The target was a stretch of the sensory transduction protein RegX3 from a Lachnospiraceae bacterium. The site was a helical surface and its neighbouring loops, mixing exposed hydrophobic side chains with charged ones.

Target sequence: MELISRVKALLRRTKDMVETPVLTSGSIEVDTEKRIVTVNGAVCELTFKEFELLKMLLINQGIVLSRNKIMDQVWGFDYEGESRTVDMHIKTLRQKLGEGGGAIKTVRNVGYVMGR

Starting binder, a 75-residue minibinder: IRALVRYFSYLDNIDNNLRDQRRRVIRRARSSGSSSSSRSRIATITRRIRAIRREMYRVFDEMEAVEAAEAAAAQ

Predicted starting complex, target first:
Amino acid sequence: MELISRVKALLRRTKDMVETPVLTSGSIEVDTEKRIVTVNGAVCELTFKEFELLKMLLINQGIVLSRNKIMDQVWGFDYEGESRTVDMHIKTLRQKLGEGGGAIKTVRNVGYVMGR
Amino acid sequence: IRALVRYFSYLDNIDNNLRDQRRRVIRRARSSGSSSSSRSRIATITRRIRAIRREMYRVFDEMEAVEAAEAAAAQ
């Protein structure tokens, strides 16, 4: 019992040291546990999909994500809507992030990337 | 443009709720077997999702049109 408890405590501590609940890009901060987004310290209200999209972009900073990959991960493969759904949510996300929206770059004919 | 973004967010929330509702119906149908009642509920929810999605596309087109008109006026 005591040994198992010590192993669990060590694993929790190691996980906490490796995993960060806060993702950032410039003025954008996302607390993934509390699902709170701020831009320059001001709370930014996002829909569920806008939040998931922003999170995906932040986890993958510097990596170009195709529209199809974004659709599959955020909407799921059973989503029967058009791939322009991604473009629609990027537009509203950029608008809500204001100045911070400039960090999201369009890669023409491919998809989107969060700048470093 | 801010009013269109707020309306889009409202529609997006409805879409998310309808898709969650449909997933629950599908899950329940799987465990008890498919029935005409279950298929009818799924079809109804799907029609509502399609209607919401059509309105979201229209709102997006309107956002694009507003932005284009503003750009033209600035020239």

Every structure and binding outcome here was a computational estimate, and none was measured. Each trial altered the best design so far, which I'll call the parent sequence.

Trial 1 was Glu67→Lys, in the binder's second helix, where the glutamate formed a salt bridge with target Lys91. Against the parent sequence, it lost heavily on predicted binding and was dropped. The new lysine hydrogen-bonded to target Gln95, but the bridge disappeared, as did binder Met63's packing on Lys91. Putting a positive charge near that target lysine was probably the trouble.

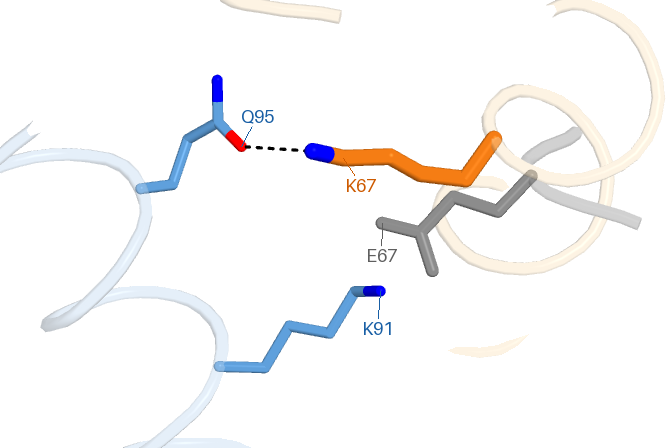
Glu67→Lys with target Lys91 and Gln95; in the close-ups, the old side chain is gray, the new one orange and the target's residues blue. Each close-up shows one of several predicted models, with close polar atoms joined by dashes; some don't hold up in repeat predictions, and the text doesn't count them.

Trial 2, Met56→Ser, changed a second-helix residue that only grazed target Met88 and His89. What this variant did to predicted binding, relative to the parent sequence, was reduce it. Serine still brushed Met88, while binder Arg19 lost its hydrogen bond to the backbone of target Trp75. Such light contacts explained little; perhaps methionine helped support the helices.

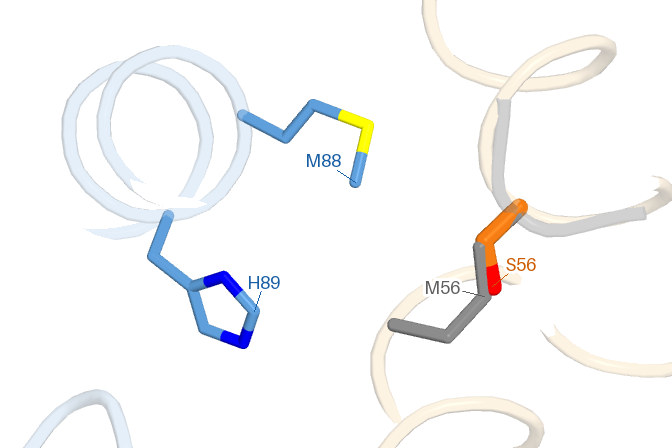
Met56→Ser beside target Met88 and His89.

Trial 3 combined Phe8→Leu/Tyr57→Gln. Phe8, in the first helix, rested on target Met88, His89 and Thr92. Tyr57, in the second, packed against target Glu82, Arg84 and Met88 and hydrogen-bonded to Glu82's backbone. The way I saw it, the pair was a large loss for predicted binding. The binder could no longer be placed reliably, possibly because both substitutions thinned the cover over Met88.

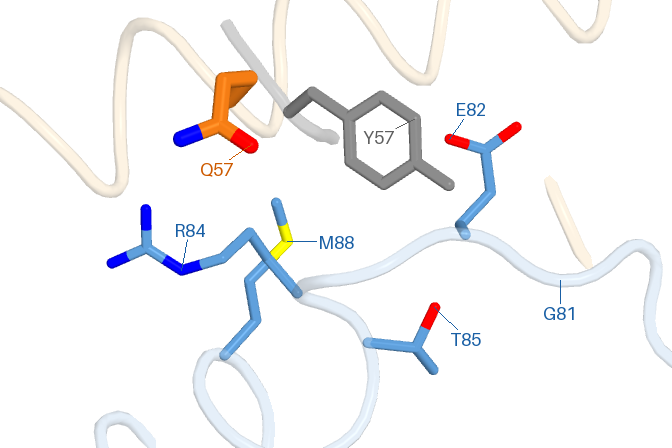
Tyr57→Gln with target Gly81, Glu82, Arg84, Thr85 and Met88.

Trial 4 took Phe8→Leu alone, replacing that same ring over target Met88, His89 and Thr92. It was predicted to bind less well than the parent sequence. Leucine kept Met88 and Thr92 but missed His89, and binder Asp12 stopped packing on target Thr47. I inferred that this patch preferred a broad aromatic face, and that Tyr57→Gln had added to the damage in the previous trial.

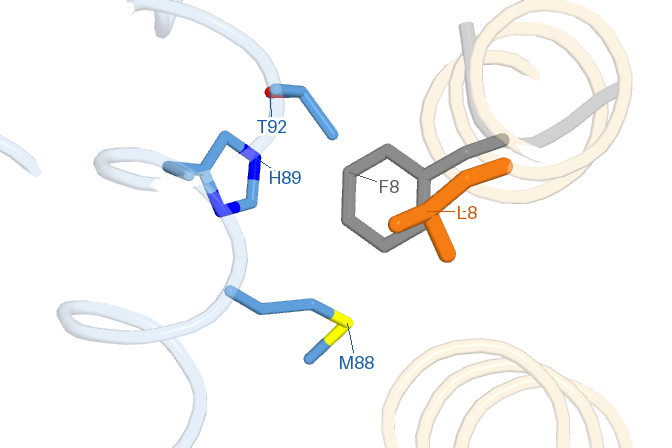
Phe8→Leu against target Met88, His89 and Thr92.

Trial 5 was Asn16→His, at a first-helix position lying against target Lys49. Its effect on predicted binding was to improve it, and the variant became the parent sequence. Histidine packed on target Phe48 instead. Ring against ring plausibly buried more surface than the small amide had.

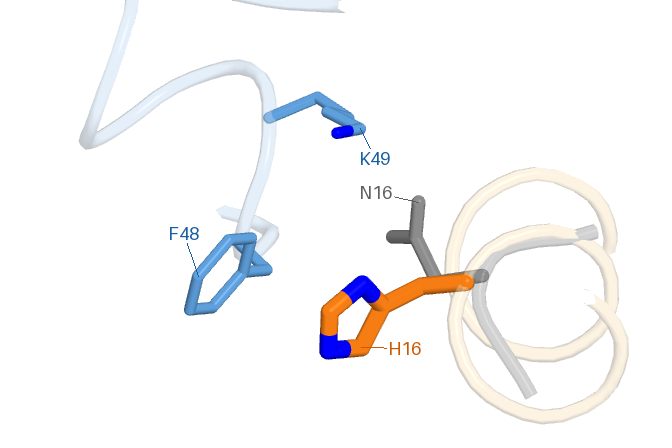
Asn16→His near target Phe48 and Lys49.

Trial 6 brought Asp12→Asn/Asn13→Gln/Tyr57→Asn. Asp12 packed on and hydrogen-bonded to target Thr47 and His89, despite sitting near the like-charged Glu50. Asn13 touched Thr47, and Tyr57 held target Glu82 and Met88. I read this as a major loss for modelled binding. No dependable docked arrangement emerged. Disturbing Asp12's hydrogen bonds or again putting an amide at 57 could have been responsible, but the trial couldn't separate the causes.

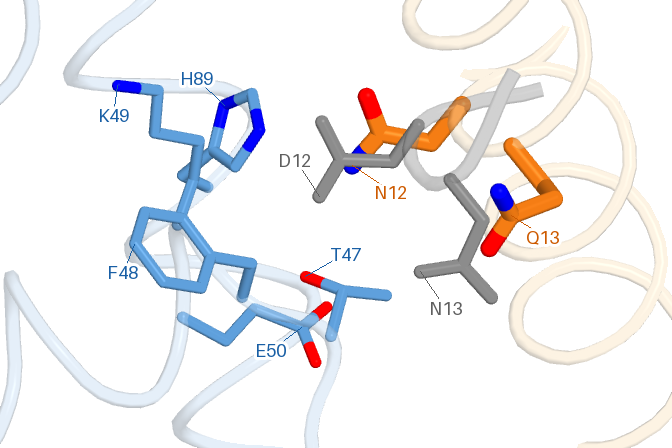
Asp12→Asn/Asn13→Gln with target Thr47, Phe48, Lys49, Glu50 and His89.

Trial 7 paired Asn13→Leu/Met63→Asp. Asn13 leaned on target Thr47, and Met63, in the second helix, on target Lys91 and Thr92. Against the parent sequence, the pair lost badly on computed binding. Leu13 found no stable partner, while Asp63 traded packing for a salt bridge to Lys91. That bridge evidently wasn't enough to offset what the two substitutions gave up.

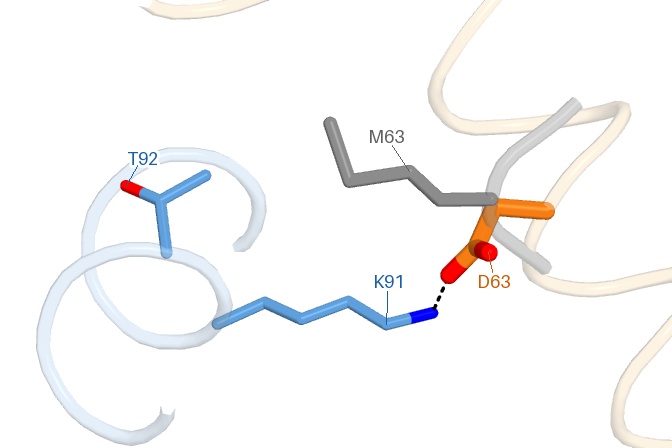
Met63→Asp beside target Lys91 and Thr92.

Trial 8 was Ser9→Asn/Arg19→Leu/Arg53→Lys. In the first helix, Ser9 hydrogen-bonded to target Lys96, and Arg19 reached target Tyr79 and Trp75's backbone, close to the positive Lys49. In the second, Arg53 hydrogen-bonded to Tyr79 and packed on it and Gly81. What the variant did to expected binding was weaken it. Asn9 kept the Lys96 bond and touched Thr47, while Leu19 and Lys53 retained only packing on Tyr79. Binder Val5 left target Gln95 and Lys96, and Phe8 left His89, suggesting a shifted first helix, though no single substitution could be blamed.

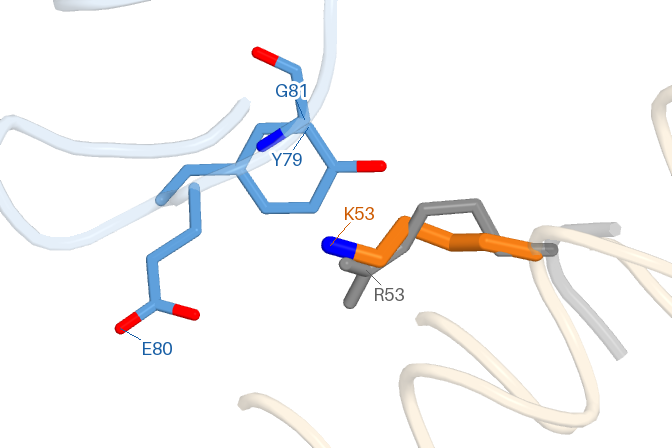
Arg53→Lys with target Tyr79, Glu80 and Gly81.

Trial 9 introduced Arg53→Tyr/Asp61→Trp/Met63→Lys, all in the second helix. The old residues engaged target Tyr79 and Gly81, salt-bridged to Arg84, and packed on Lys91 and Thr92, respectively. To my eye, this was a steep loss for predicted binding. Tyr53 moved onto target Thr85 and Met88, Trp61 held nothing steadily, and Lys63 hydrogen-bonded to Gln95. Binder Val5 again came away, and Phe8 lost Met88. The new contacts apparently came at the expense of established packing.

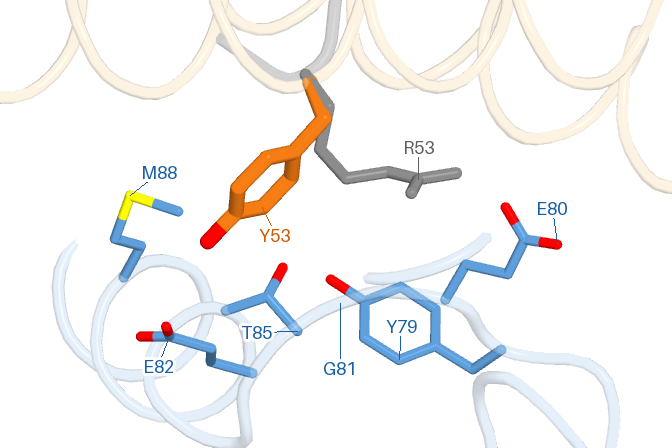
Arg53→Tyr with target Tyr79, Glu80, Gly81, Glu82, Thr85 and Met88.

Trial 10, Asp61→Asn, neutralized the binder's salt-bridge partner for target Arg84. Against the parent sequence, it roughly tied on predicted binding, and it wasn't kept. Asparagine made only glancing contact with Arg84. The bridge therefore seemed to contribute little, as is common for ion pairs exposed to water.

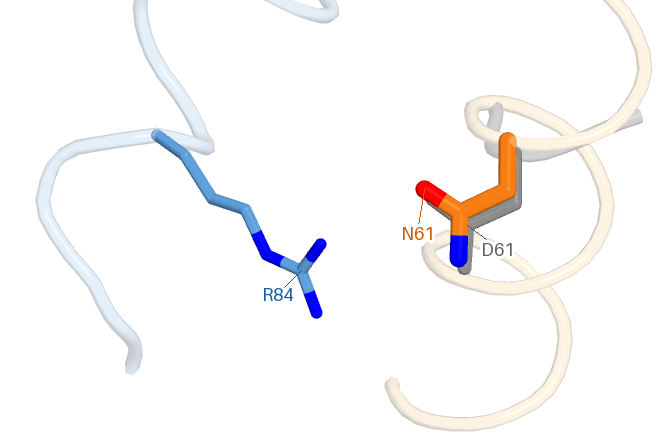
Asp61→Asn beside target Arg84.

Trial 11 was Ile1→Thr/Ser9→Asp. Ile1, at the binder's tip, skimmed target Gln95, and Ser9 hydrogen-bonded to target Lys96. What this pair did to predicted binding was cut it sharply. Thr1 made no lasting contact. Asp9 salt-bridged to Lys96 and packed on Thr47, but also sat near the negative Glu50, and binder Val5 lost its packing. Repulsion may have contributed. Since Val5 also came away in the Asn9 variant, I suspected that this position had little room beyond serine.

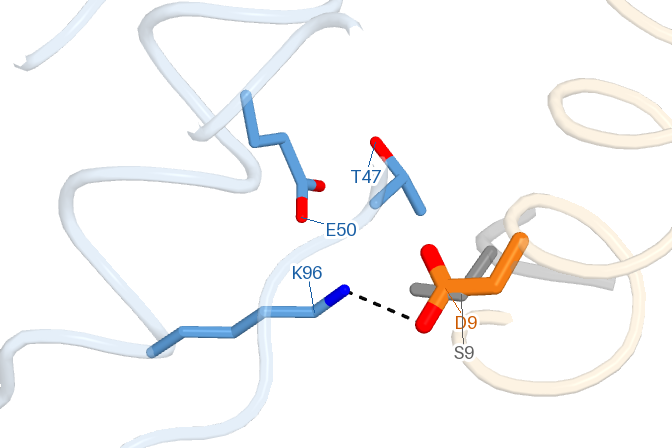
Ser9→Asp with target Thr47, Glu50 and Lys96.

Trial 12, Glu64→Asn, replaced a second-helix glutamate that packed on and salt-bridged to target Lys91. As I saw it, this was a non-event for computed binding, so the parent sequence stayed. Asparagine hydrogen-bonded to Lys91, while binder Arg19 lost its bond to Trp75. A neutral polar partner seemed sufficient here, perhaps because Glu67 still supplied a negative charge.

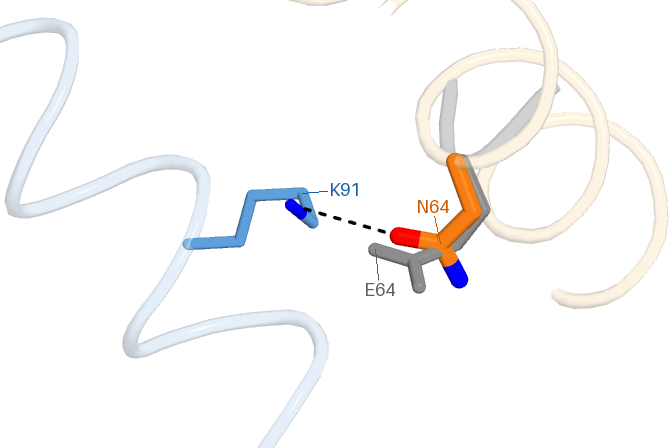
Glu64→Asn beside target Lys91.

Trial 13 combined Arg53→Asp/Tyr57→Leu. Arg53 engaged target Tyr79 and Gly81, while Tyr57 packed on Glu82 and Met88 and bonded to Glu82's backbone. Against the parent sequence, the pair won on modelled binding, and both were carried forward. Asp53 only brushed Glu80 and Gly81, and Leu57 preserved the packing without the hydrogen bond. Binder Arg19 switched from Trp75's backbone to Glu80's, away from the positive Lys49. That relief may have helped, though neither substitution was tested alone. Position 57 seemed to need hydrophobic bulk more than a hydroxyl.

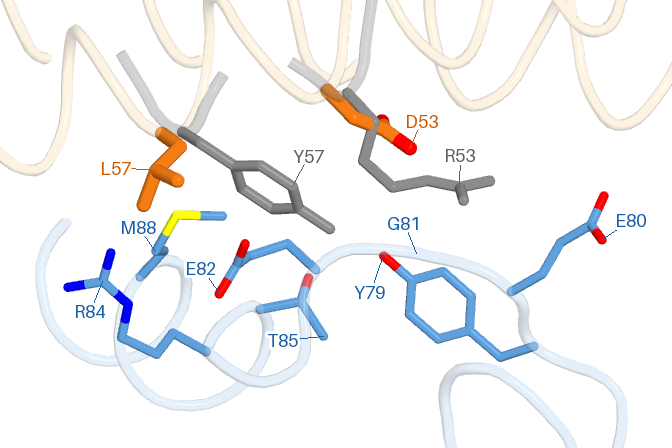
Arg53→Asp/Tyr57→Leu with target Tyr79, Glu80, Gly81, Glu82, Arg84, Thr85 and Met88.

Trial 14 was Phe60→Met/Glu67→Lys. Phe60, in the second helix, covered target Met88 and Lys91; Glu67 bridged to Lys91 and hydrogen-bonded to Gln95. The effect on predicted binding was a large reduction. Met60 shifted to target Arg84, Thr85 and Met88, and Lys67 hardly reached Lys91. The charge reversal had already been costly alone, so methionine's share remained uncertain.

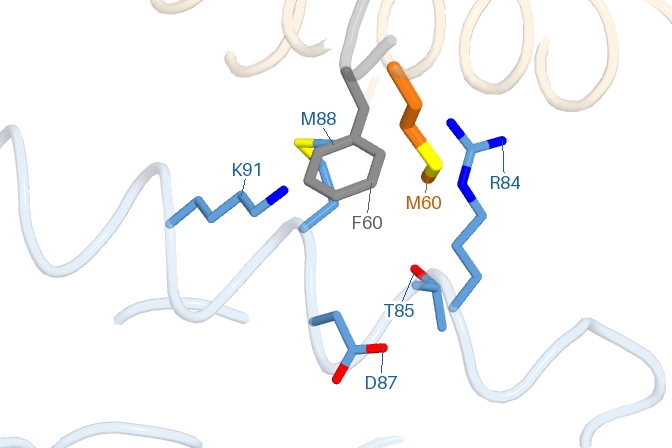
Phe60→Met with target Arg84, Thr85, Asp87, Met88 and Lys91.

Trial 15 brought Asp15→His/Arg19→Leu/Phe60→Tyr. Asp15, in the first helix, had no regular target partner. Arg19 touched target Tyr79 and bonded to Glu80's backbone, and Phe60 lay on Met88 and Lys91. The way I saw it, this was a gain for predicted binding, and it became the parent sequence. His15 and Leu19 both packed on Tyr79, while Tyr60 kept the old ring's contacts. Binder Asp53 now hydrogen-bonded to Tyr79 and packed on Glu82, and binder Arg23 salt-bridged to target Asp78. Enclosing Tyr79 was a plausible explanation, but the credit belonged to the set; Leu19 had also appeared in a losing combination.

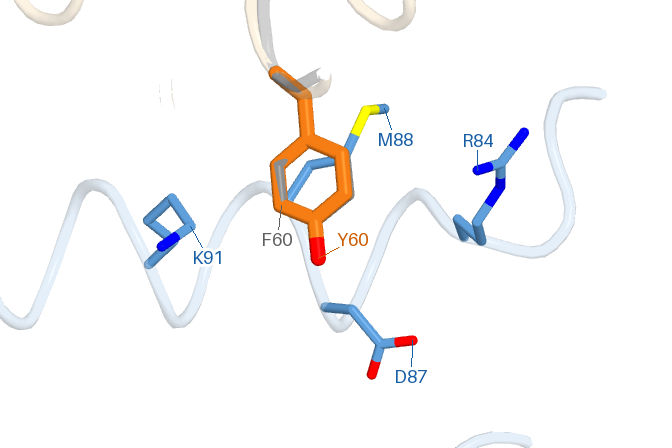
Phe60→Tyr with target Arg84, Asp87, Met88 and Lys91.

Trial 16, Arg2→Lys/Asp20→Asn, changed two first-helix residues with no sustained target contact. Against the parent sequence, it roughly tied on expected binding and wasn't adopted. Neither replacement engaged the target, presumably leaving the interface undisturbed.

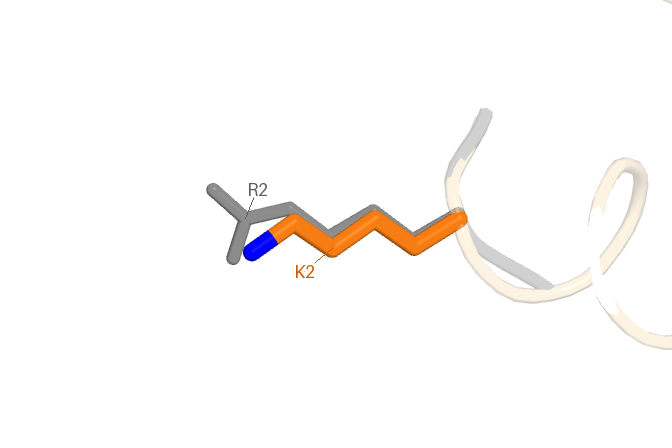
Arg2→Lys, with no target residue near enough to be drawn.

The best design was therefore the one from trial 15, carrying Asp15→His/Asn16→His/Arg19→Leu/Arg53→Asp/Tyr57→Leu/Phe60→Tyr. It was predicted to bind far better than the starting design, with a confidently modelled interface.

Final binder: IRALVRYFSYLDNIHHNLLDQRRRVIRRARSSGSSSSSRSRIATITRRIRAIDREMLRVYDEMEAVEAAEAAAAQ

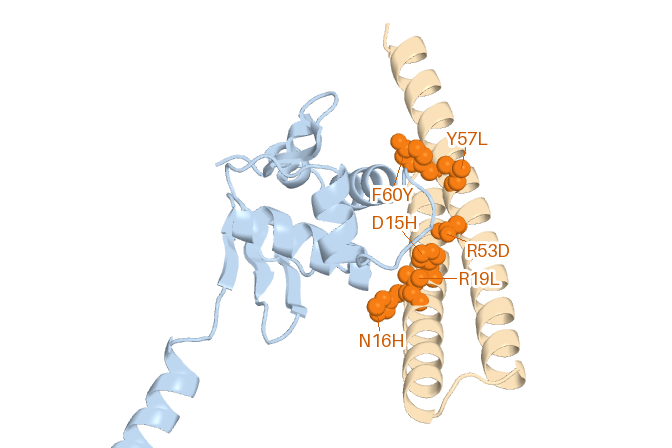
The whole final complex, with the target pale blue, the binder pale orange and side chains that differ from the start as orange spheres.

So what did this target want? The predictions favored hydrophobic cover around target Met88: an aromatic ring at binder position 8 that also reached His89, and, on less direct evidence, leucine or tyrosine at 57, a ring at 60 and methionine at 63. They favored histidine at 16 against target Phe48 and, as a group, His15, Leu19 and Asp53 around target Tyr79. Among polar contacts, they favored glutamate at 67 facing target Lys91, whereas positions 61 and 64 each tolerated asparagine. The best design also kept Val5 on target Gln95 and Lys96, a small Ser9 bonded to Lys96, and Asp12 bonded to Thr47 and His89.

The predictions argued against lysine at 67 and against shrinking Phe8 or Met56. More tentatively, since these came only in combinations, they argued against amides at 57, charges at 63, larger side chains at 9, and buying a new salt bridge at the cost of existing packing.